Designing an antibody against a fungal carrier domain

How can a binder cover greasy side chains without stranding the charges beside them? This site, on the carrier domain of nonribosomal peptide synthetase 5 from Aspergillus fumigatus, sets leucines and isoleucines among lysines and other polar residues, mostly on helices.

The target sequence is: DLETDTQRVLAVIWADMLGRDLNQTPISPSDRFFELGGHSLLQIKVAQAISKRWNIRPLPLKQVIRHHSLQDLSLAIDELV

The starting antibody Fv is: VH: EVQLQESGPSLVKPSQTLSLTCSVTGDSELSYFLSWIRKFPGNKLEYMGYINYDGSTAYHPSLKSRISITRDTSKNQHYLQLSSVTTEDTATYYCANIVEGYWGEGTLVTVSA VL: DIVLTQSPATLSVTPGDSVSLSCRASQSVRTDLHWYQQKSHESPRLLIKYASELESGIPSRFSGSGSGTDFTLSINSVETEDFGMYFCQQDNSELVTFGGGTKLEIK

Folding the sequences together gives this model.
């Protein structure tokens, strides 16, 4: 189960990008973006959504690329805010 | 202000390699993701491929055997190479960051004997 | 490939008319559908991203709607500067594709 507010918001962002319904196919903290069907173009869209949601500049593409699991990326976001 | 500018030859002979450069100035956010798109006579747009922050690339399947997208981060330049061109490769070529909506001015390349 | 079919191919109008341009996808692209304007001798200009999000600096007479396979770009009260080509573009898949375009021209 999702453990932090950052994880919950990020899960919604991932679900939107991946075309998932979180009620039917939940995302867990240990899930990895590429295992759920993600790819490089979607990573850029995720970075854009994170930037917009948490007002992070510059665009956090490096963080998205380096942190593959939901929980790891959530921690990286928390360090930027 | 971010600006993208394509440069390279305007005329290429069939069977040669088309080589274009995209120079990026301004905000460095564009340097981590760049696409090449071409517009054929008749207003058809074709997405050719991209290079990502980590240097990984993805190419249109029809071009995969002939295309190379690379970059030189020290010069803020990206490069397109398209080998074995034919007259069907005549087009205006753009570099762009399509996620942010920034496009270069485009450069017309004519492939003719 | 996800094919985007734009209609009509040409739309002839008088300034002040309101118009709608259609883009239909061969399979669902959810809301990953974007609209561009391209005037003669200019680069494409992003108008609408994610089906309905108006890009900064674009006049409010432009709007977009739709999801899945059926999308519309609307222009309320066309101005003379609006004539040109309009393209839809999807990036729901890694293979980005564009529609064939709609030419908006003066009647």
């Amino acid at each position: 189960d999702l453990e932090t507010d950052t994880q919950r918001v990020l899960a919604v962002i991932w679900a939107d990008m991946l075309g998932r319904d979180l009620n039917q196919t939940p995302i867990s903290p240990s899930d990895r973006f590429f295992e759920l069907g993600g790819h490089s173009l979607l990573q850029i869209k995720v970075a854009q959504a994170i930037s917009k949601r948490w007002n992070i500049r510059p665009l956090p593409l490096k963080q998205v690329i380096r942190h593959h699991s939901l929980q790891d990326l959530s921690l990286a976001i928390d360090e930027l805010v | 202000e971010v600006q993208l500018q394509e440069s390279g030859p305007s005329l290429v002979k069939p069977s040669q390699t088309l080589s274009l450069t995209c120079s990026v100035t301004g905000d460095s956010e564009l340097s981590y993701f760049l696409s090449w798109i071409r517009k054929f006579p008749g207003n058809k747009l074709e997405y050719m491929g991209y290079i990502n922050y980590d240097g990984s690339t993805a190419y249109h399947p029809s071009l995969k055997s002939r295309i190379s997208i690379t970059r030189d981060t020290s010069k803020n330049q990206h490069y397109l190479q398209l080998s074995s061109v034919t007259t069907e490769d005549t087009a205006t070529y753009y570099c762009a960051n399509i996620v942010e909506g920034y496009w270069g001015e485009g450069t017309l390349v004519t492939v003719s004997a | 490939d996800i094919v985007l079919t734009q209609s009509p191919a040409t739309l002839s109008v008088t300034p002040g008319d309101s118009v709608s341009l259609s883009c239909r996808a061969s399979q669902s692209v959810r809301t990953d559908l974007h609209w561009y304007q391209q005037k003669s001798h200019e680069s494409p200009r992003l108008l609408i991203k994610y089906a309905s999000e108006l890009e900064s600096g674009i006049p409010s007479r432009f709007s977009g709607s739709g999801s899945g396979t059926d999308f519309t770009l609307s222009i309320n009260s066309v101005e003379t500067e609006d004539f040109g080509m309009y393209f839809c573009q999807q990036d729901n898949s890694e293979l980005v594709t564009f529609g064939g375009g709609t030419k908006l021209e003066i009647k």

The prefixes H: and L: mark the antibody's heavy and light chains, each numbered sequentially, and unprefixed residues belong to the target. Each design makes swaps in the parent, the best design so far, and is compared with it. All structures and binding outcomes here are predictions, with no experiment behind them.

1. Problem: H:Y50 rests against S40, which H:S56 only grazes. What does H:Y50→D/H:S56→Q do? Solution: The pair is predicted to destabilize the complex, so the parent stays. No reliable pose emerges. Trading a ring for a charge at the interface may be costly, but neither swap is tested alone.

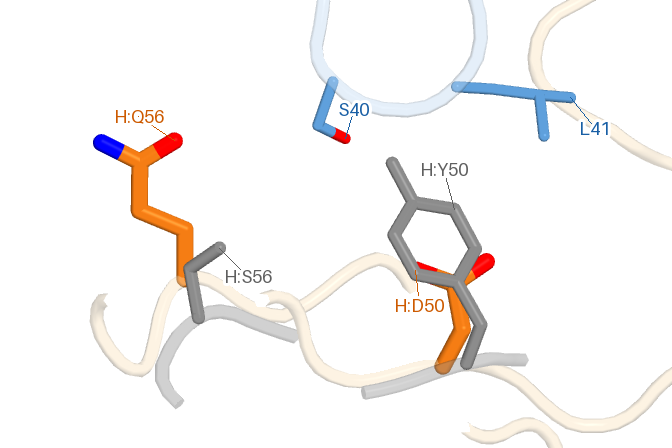
H:Y50→D/H:S56→Q near S40 and L41, with old side chains gray, new ones orange and target residues blue. Here and below, any dashes link polar atoms that lie close in one sampled model; the description keeps to bonds found in a majority of the models.

2. Problem: H:Y50 and H:N52 touch S40, while H:Y53 lies against L61, K62 and I65 and hydrogen-bonds to K62. What follows from H:Y50→R/H:N52→A/H:Y53→A? Solution: Predicted stability is about the same, and the parent is kept. H:R50 hydrogen-bonds to S40, H:A52 hardly reaches it, and H:A53 retains only I65. New contacts, H:E29 with K62 and H:E100 with L59, may offset the losses.

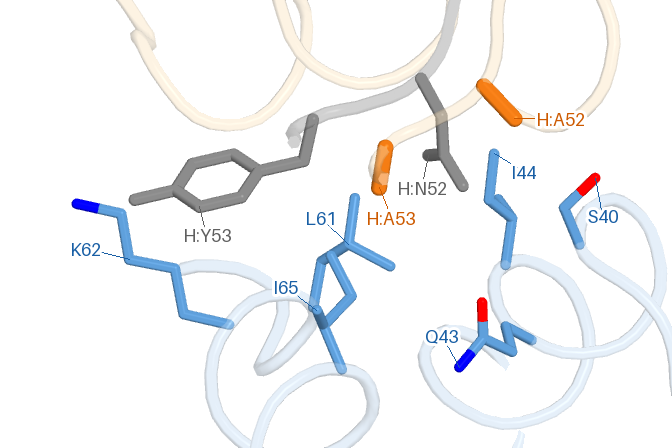
H:N52→A/H:Y53→A among S40, L61, K62 and I65.

3. Problem: L:R30 hydrogen-bonds to the backbone of D16, and L:S93 brushes L41. How does L:R30→L/L:S93→R fare? Solution: It is predicted to destabilize the complex and is dropped. Leucine's side chain cannot make that bond, and arginine might crowd L41, but without a dependable pose both ideas are guesses.

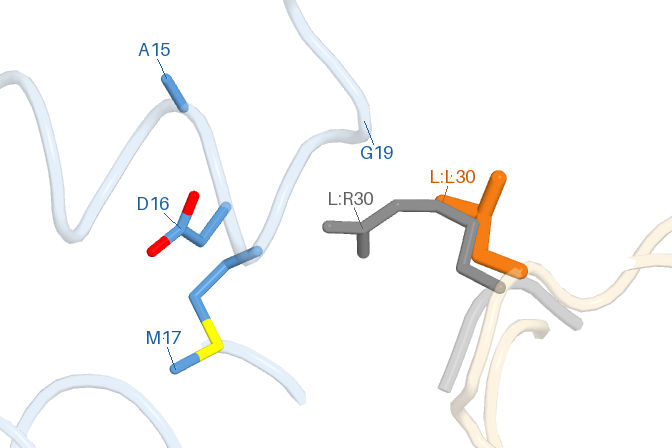
L:R30→L beside D16, M17 and G19.

4. Problem: H:Y32 contacts L61, H:F33 covers L41 and I44, and H:E100 skims Q48 and L59. What about H:Y32→D/H:F33→Y/H:E100→L? Solution: The parent stands, because the trio is predicted to destabilize the complex. The pose is too uncertain to read. Added polarity beside hydrophobic residues could be responsible, though no single swap can be blamed.

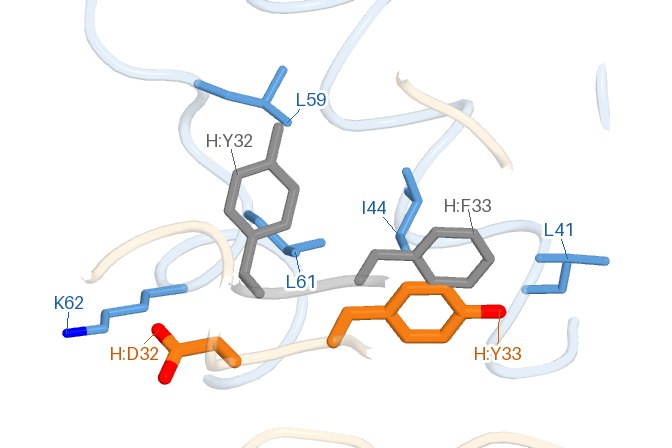
H:Y32→D/H:F33→Y with L41, I44 and L61.

5. Problem: L:Y50 lies against K45. What happens when L:Y50→G removes its side chain? Solution: The complex is predicted to be about as stable, and the parent remains. Glycine makes no lasting contact, and both the L:R30 bond to D16 and the L:E53 salt bridge to K52 disappear. The contacts do not explain why these losses cost so little.

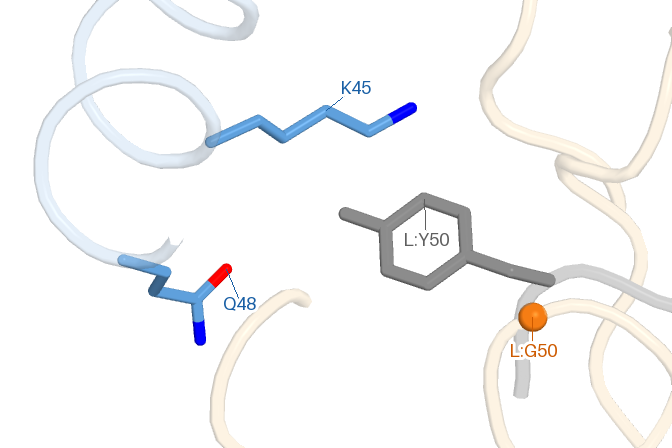
L:Y50→G next to K45 and Q48.

6. Problem: H:E100 grazes Q48 and L59, L:D32 forms a salt bridge with K45, and L:E94 touches H39. What comes of H:E100→L/L:D32→N/L:E94→R? Solution: Together they are predicted to stabilize the complex, and this design becomes the parent. The pose shifts: H:L100 meets I44, L:N32 hydrogen-bonds to K45, and L:R94 stays against H39. Elsewhere H:E29 reaches K62, H:F33 reaches S40 and H:N52 bonds to the S40 backbone, while L:D91 loses its backbone bond to K45. Leucine plausibly suits I44 better than glutamate does, but design 4 also contains that swap, so any benefit depends on its company.

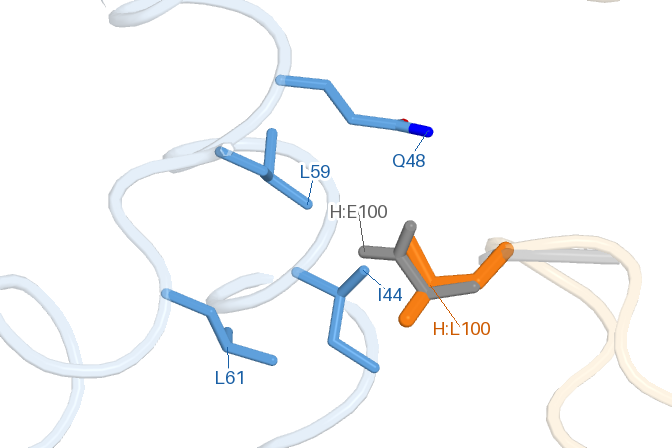
H:E100→L near I44, Q48 and L59, with the old binder laid onto the new pose.

7. Problem: In this parent, H:Y32 only brushes S40. What is the effect of H:Y32→L? Solution: Predicted stability hardly moves, and the swap is not kept. Leucine finds no steady partner, suggesting that this position contributes little in the current pose.

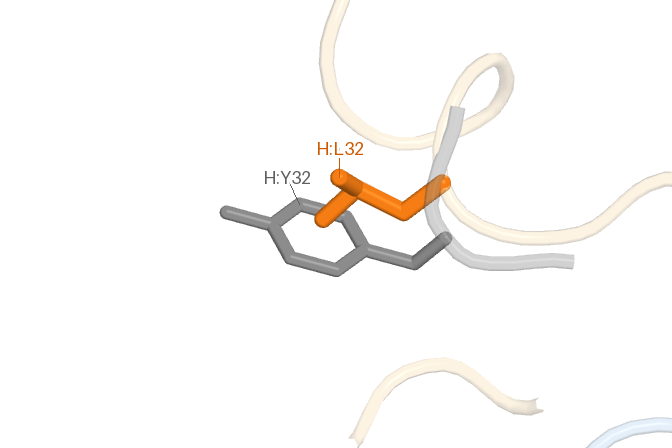
H:Y32→L, with no target residue close enough to draw.

8. Problem: Framework residue L:K49 just reaches Q48, while L:Y50 lies against K45 and now hydrogen-bonds to Q48. Where does L:K49→Y/L:Y50→D lead? Solution: It is predicted to destabilize the complex strongly and is discarded. No trustworthy pose is available. Aspartate near a lysine looks attractive, but it may be too short to replace the tyrosine's contacts, and the new framework ring may also interfere.

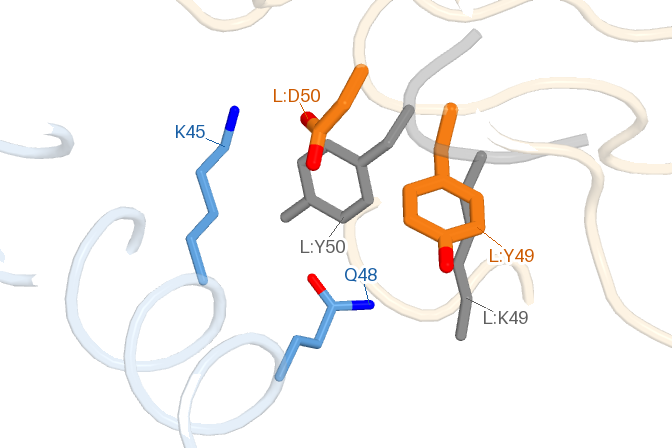
L:K49→Y/L:Y50→D beside K45 and Q48.

9. Problem: H:F33 sits on S40, L41 and I44, while H:S56 has no regular partner. What does H:F33→L/H:S56→N bring? Solution: This pair is predicted to stabilize the complex and is carried forward. H:L33 touches the same residues, and H:N56 makes no steady contact. H:Y32 gains L61, while H:E29 leaves K62, and H:N52 and H:Y53 lose backbone-mediated bonds with S40. The smaller leucine may fit this hydrophobic patch more comfortably, although its effect is not isolated.

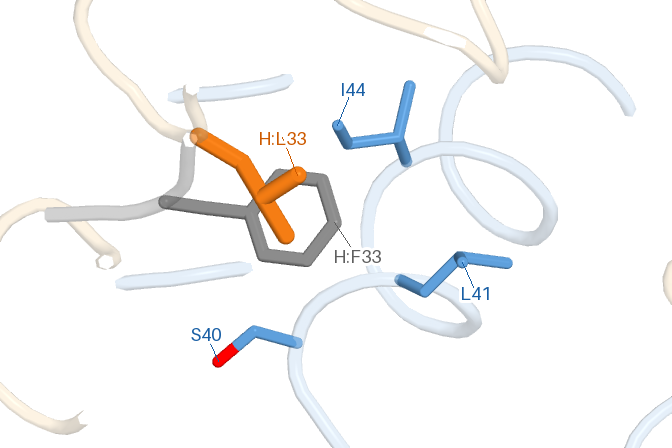
H:F33→L with S40, L41 and I44.

10. Problem: H:L100 contacts I44, and L:Y50 engages K45 and Q48. How does the complex respond to H:L100→V/L:Y50→H? Solution: A large destabilization is predicted, so the parent is retained. H:V100 loses I44 and merely grazes Q48, and L:H50 scarcely reaches K45. The L:R30 salt bridge to D16 and the L:D91 packing against K45 also go. Both replacements may be too short, but their shares of the loss are unknown.

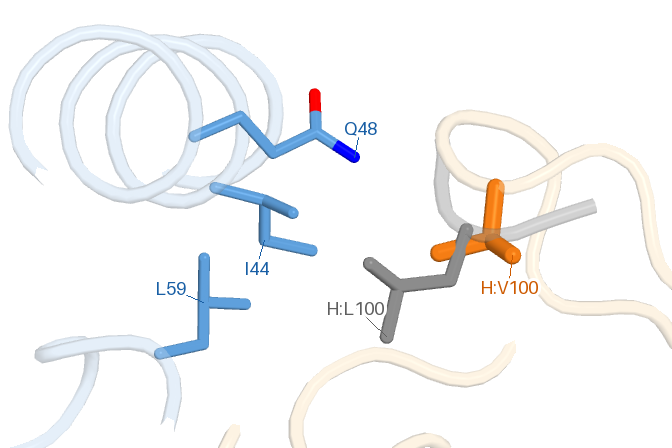
H:L100→V near I44, Q48 and L59.

11. Problem: H:Y50 touches S40, and H:V99 nestles among L41, I44 and K45. What should we expect from H:Y50→F/H:V99→I? Solution: These swaps are predicted to destabilize the complex and are left behind. H:F50 moves to H39 and L41, while H:I99 keeps valine's partners. H:Y32 loses L61 and I65, and H:L33 trades L41 for L61. This repacking may outweigh the regained contacts of H:E29 with K62 and H:N52 with the S40 backbone.

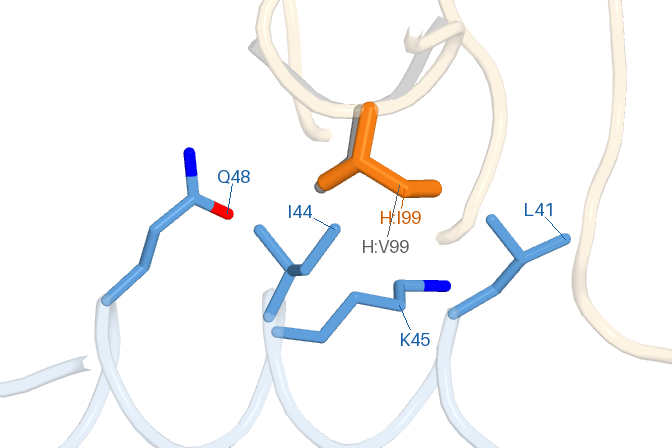
H:V99→I among L41, I44, K45 and Q48.

12. Problem: H:Y32 covers L61 and I65, and H:L33 covers S40, L41 and I44. What results from H:Y32→N/H:L33→M? Solution: The design is predicted to destabilize the complex greatly, and the parent stays. H:N32 has no lasting contact, and H:M33 holds S40 and I44 but not L41. Uncovering hydrophobic target surface is a likely cause, and either swap could contribute.

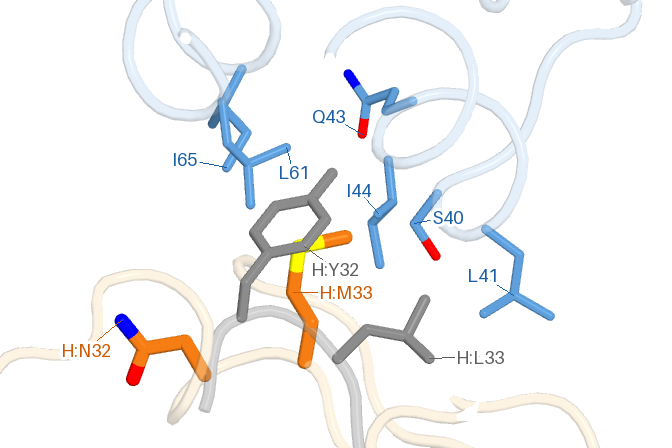
H:Y32→N/H:L33→M with S40, L41, I44, L61 and I65.

13. Problem: H:A58 has no steady contact with the target. What does H:A58→F do? Solution: This single swap is predicted to stabilize the complex, giving a new parent. Phenylalanine makes no steady target contact either, so the contacts offer no explanation. It might brace the neighbouring heavy-chain loop, but that is conjecture.

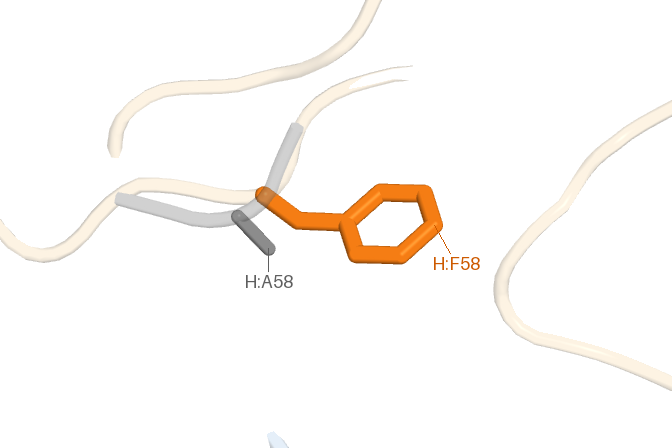
H:A58→F, with no target residue near enough to be shown.

14. Problem: H:Y32 now rests on L61 and I65. How does H:Y32→L fare in this setting? Solution: Stability is predicted to be essentially unchanged, and tyrosine stays. Leucine covers the same residues, which suggests that hydrophobic contact matters more here than the ring or its hydroxyl.

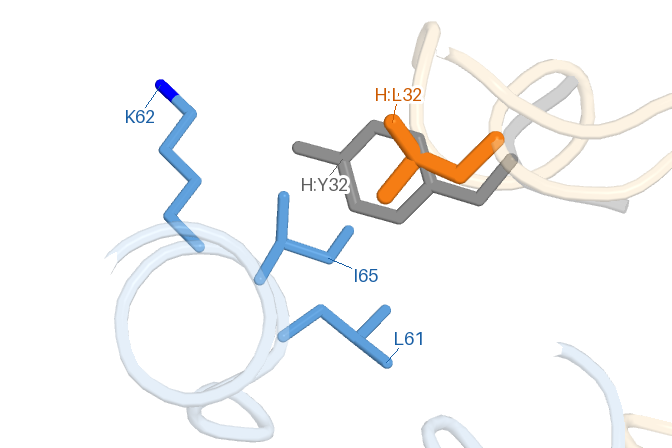
H:Y32→L beside L61, K62 and I65.

15. Problem: H:N52 touches and hydrogen-bonds to S40, while L:Y50 lies on K45 and bonds to Q48. What follows from H:N52→Y/L:Y50→F? Solution: The pair is predicted to destabilize the complex sharply and is not kept. H:Y52 spreads over S40, Q43 and I44, bonding to Q43, and L:F50 retains K45. H:L100 gains Q48, and L:D91 regains its backbone bond to K45. Despite these additions, the hydrogen bonds to S40 and Q48 are gone, and one or both may be worth more than the gains.

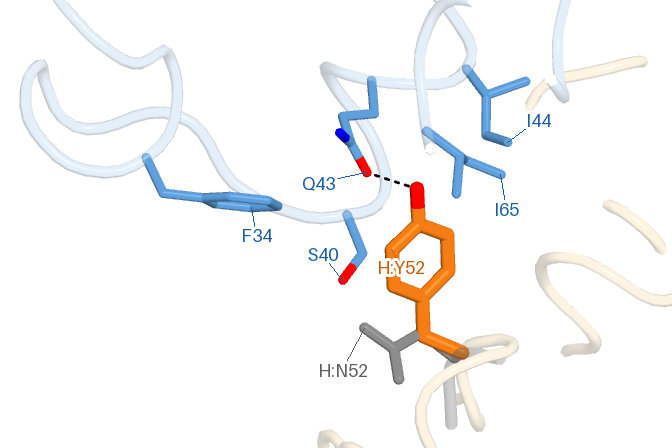
H:N52→Y near S40, Q43 and I44.

The best overall is design 13, which carries H:F33→L/H:S56→N/H:A58→F/H:E100→L/L:D32→N/L:E94→R. Its complex is predicted to be far more stable than the starting one, and its interface is modelled with confidence.

Its sequence is: VH: EVQLQESGPSLVKPSQTLSLTCSVTGDSELSYLLSWIRKFPGNKLEYMGYINYDGNTFYHPSLKSRISITRDTSKNQHYLQLSSVTTEDTATYYCANIVLGYWGEGTLVTVSA VL: DIVLTQSPATLSVTPGDSVSLSCRASQSVRTNLHWYQQKSHESPRLLIKYASELESGIPSRFSGSGSGTDFTLSINSVETEDFGMYFCQQDNSRLVTFGGGTKLEIK

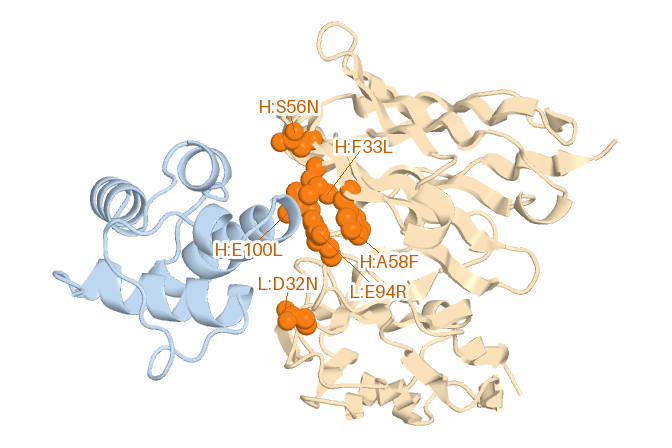
The whole final complex, with the target pale blue, the binder pale orange and side chains that differ from the start as orange spheres.

What, then, does this target want? The predictions favor moderately sized aliphatic side chains over its hydrophobic centre: H:L33 and H:V99 on L41 and I44, and H:L100 on I44. Tyrosine or leucine at H:32 covers L61 and I65, and phenylalanine at H:58 helps without steadily touching the target.

Around that centre, they favor polar partners. H:N52 bonds to S40, L:N32 and L:D91 engage K45, and L:Y50 lies on K45 while bonding to Q48. L:R30 and L:E53 form salt bridges with D16 and K52 respectively, and L:R94 rests on H39.

The cautions come from combined swaps and are therefore tentative. The predictions disfavor small polar residues at H:32, a shorter side chain at H:100, and extra bulk at H:52 or H:99. They also disfavor replacing L:Y50 once it bonds to Q48, although it appears dispensable in the starting pose.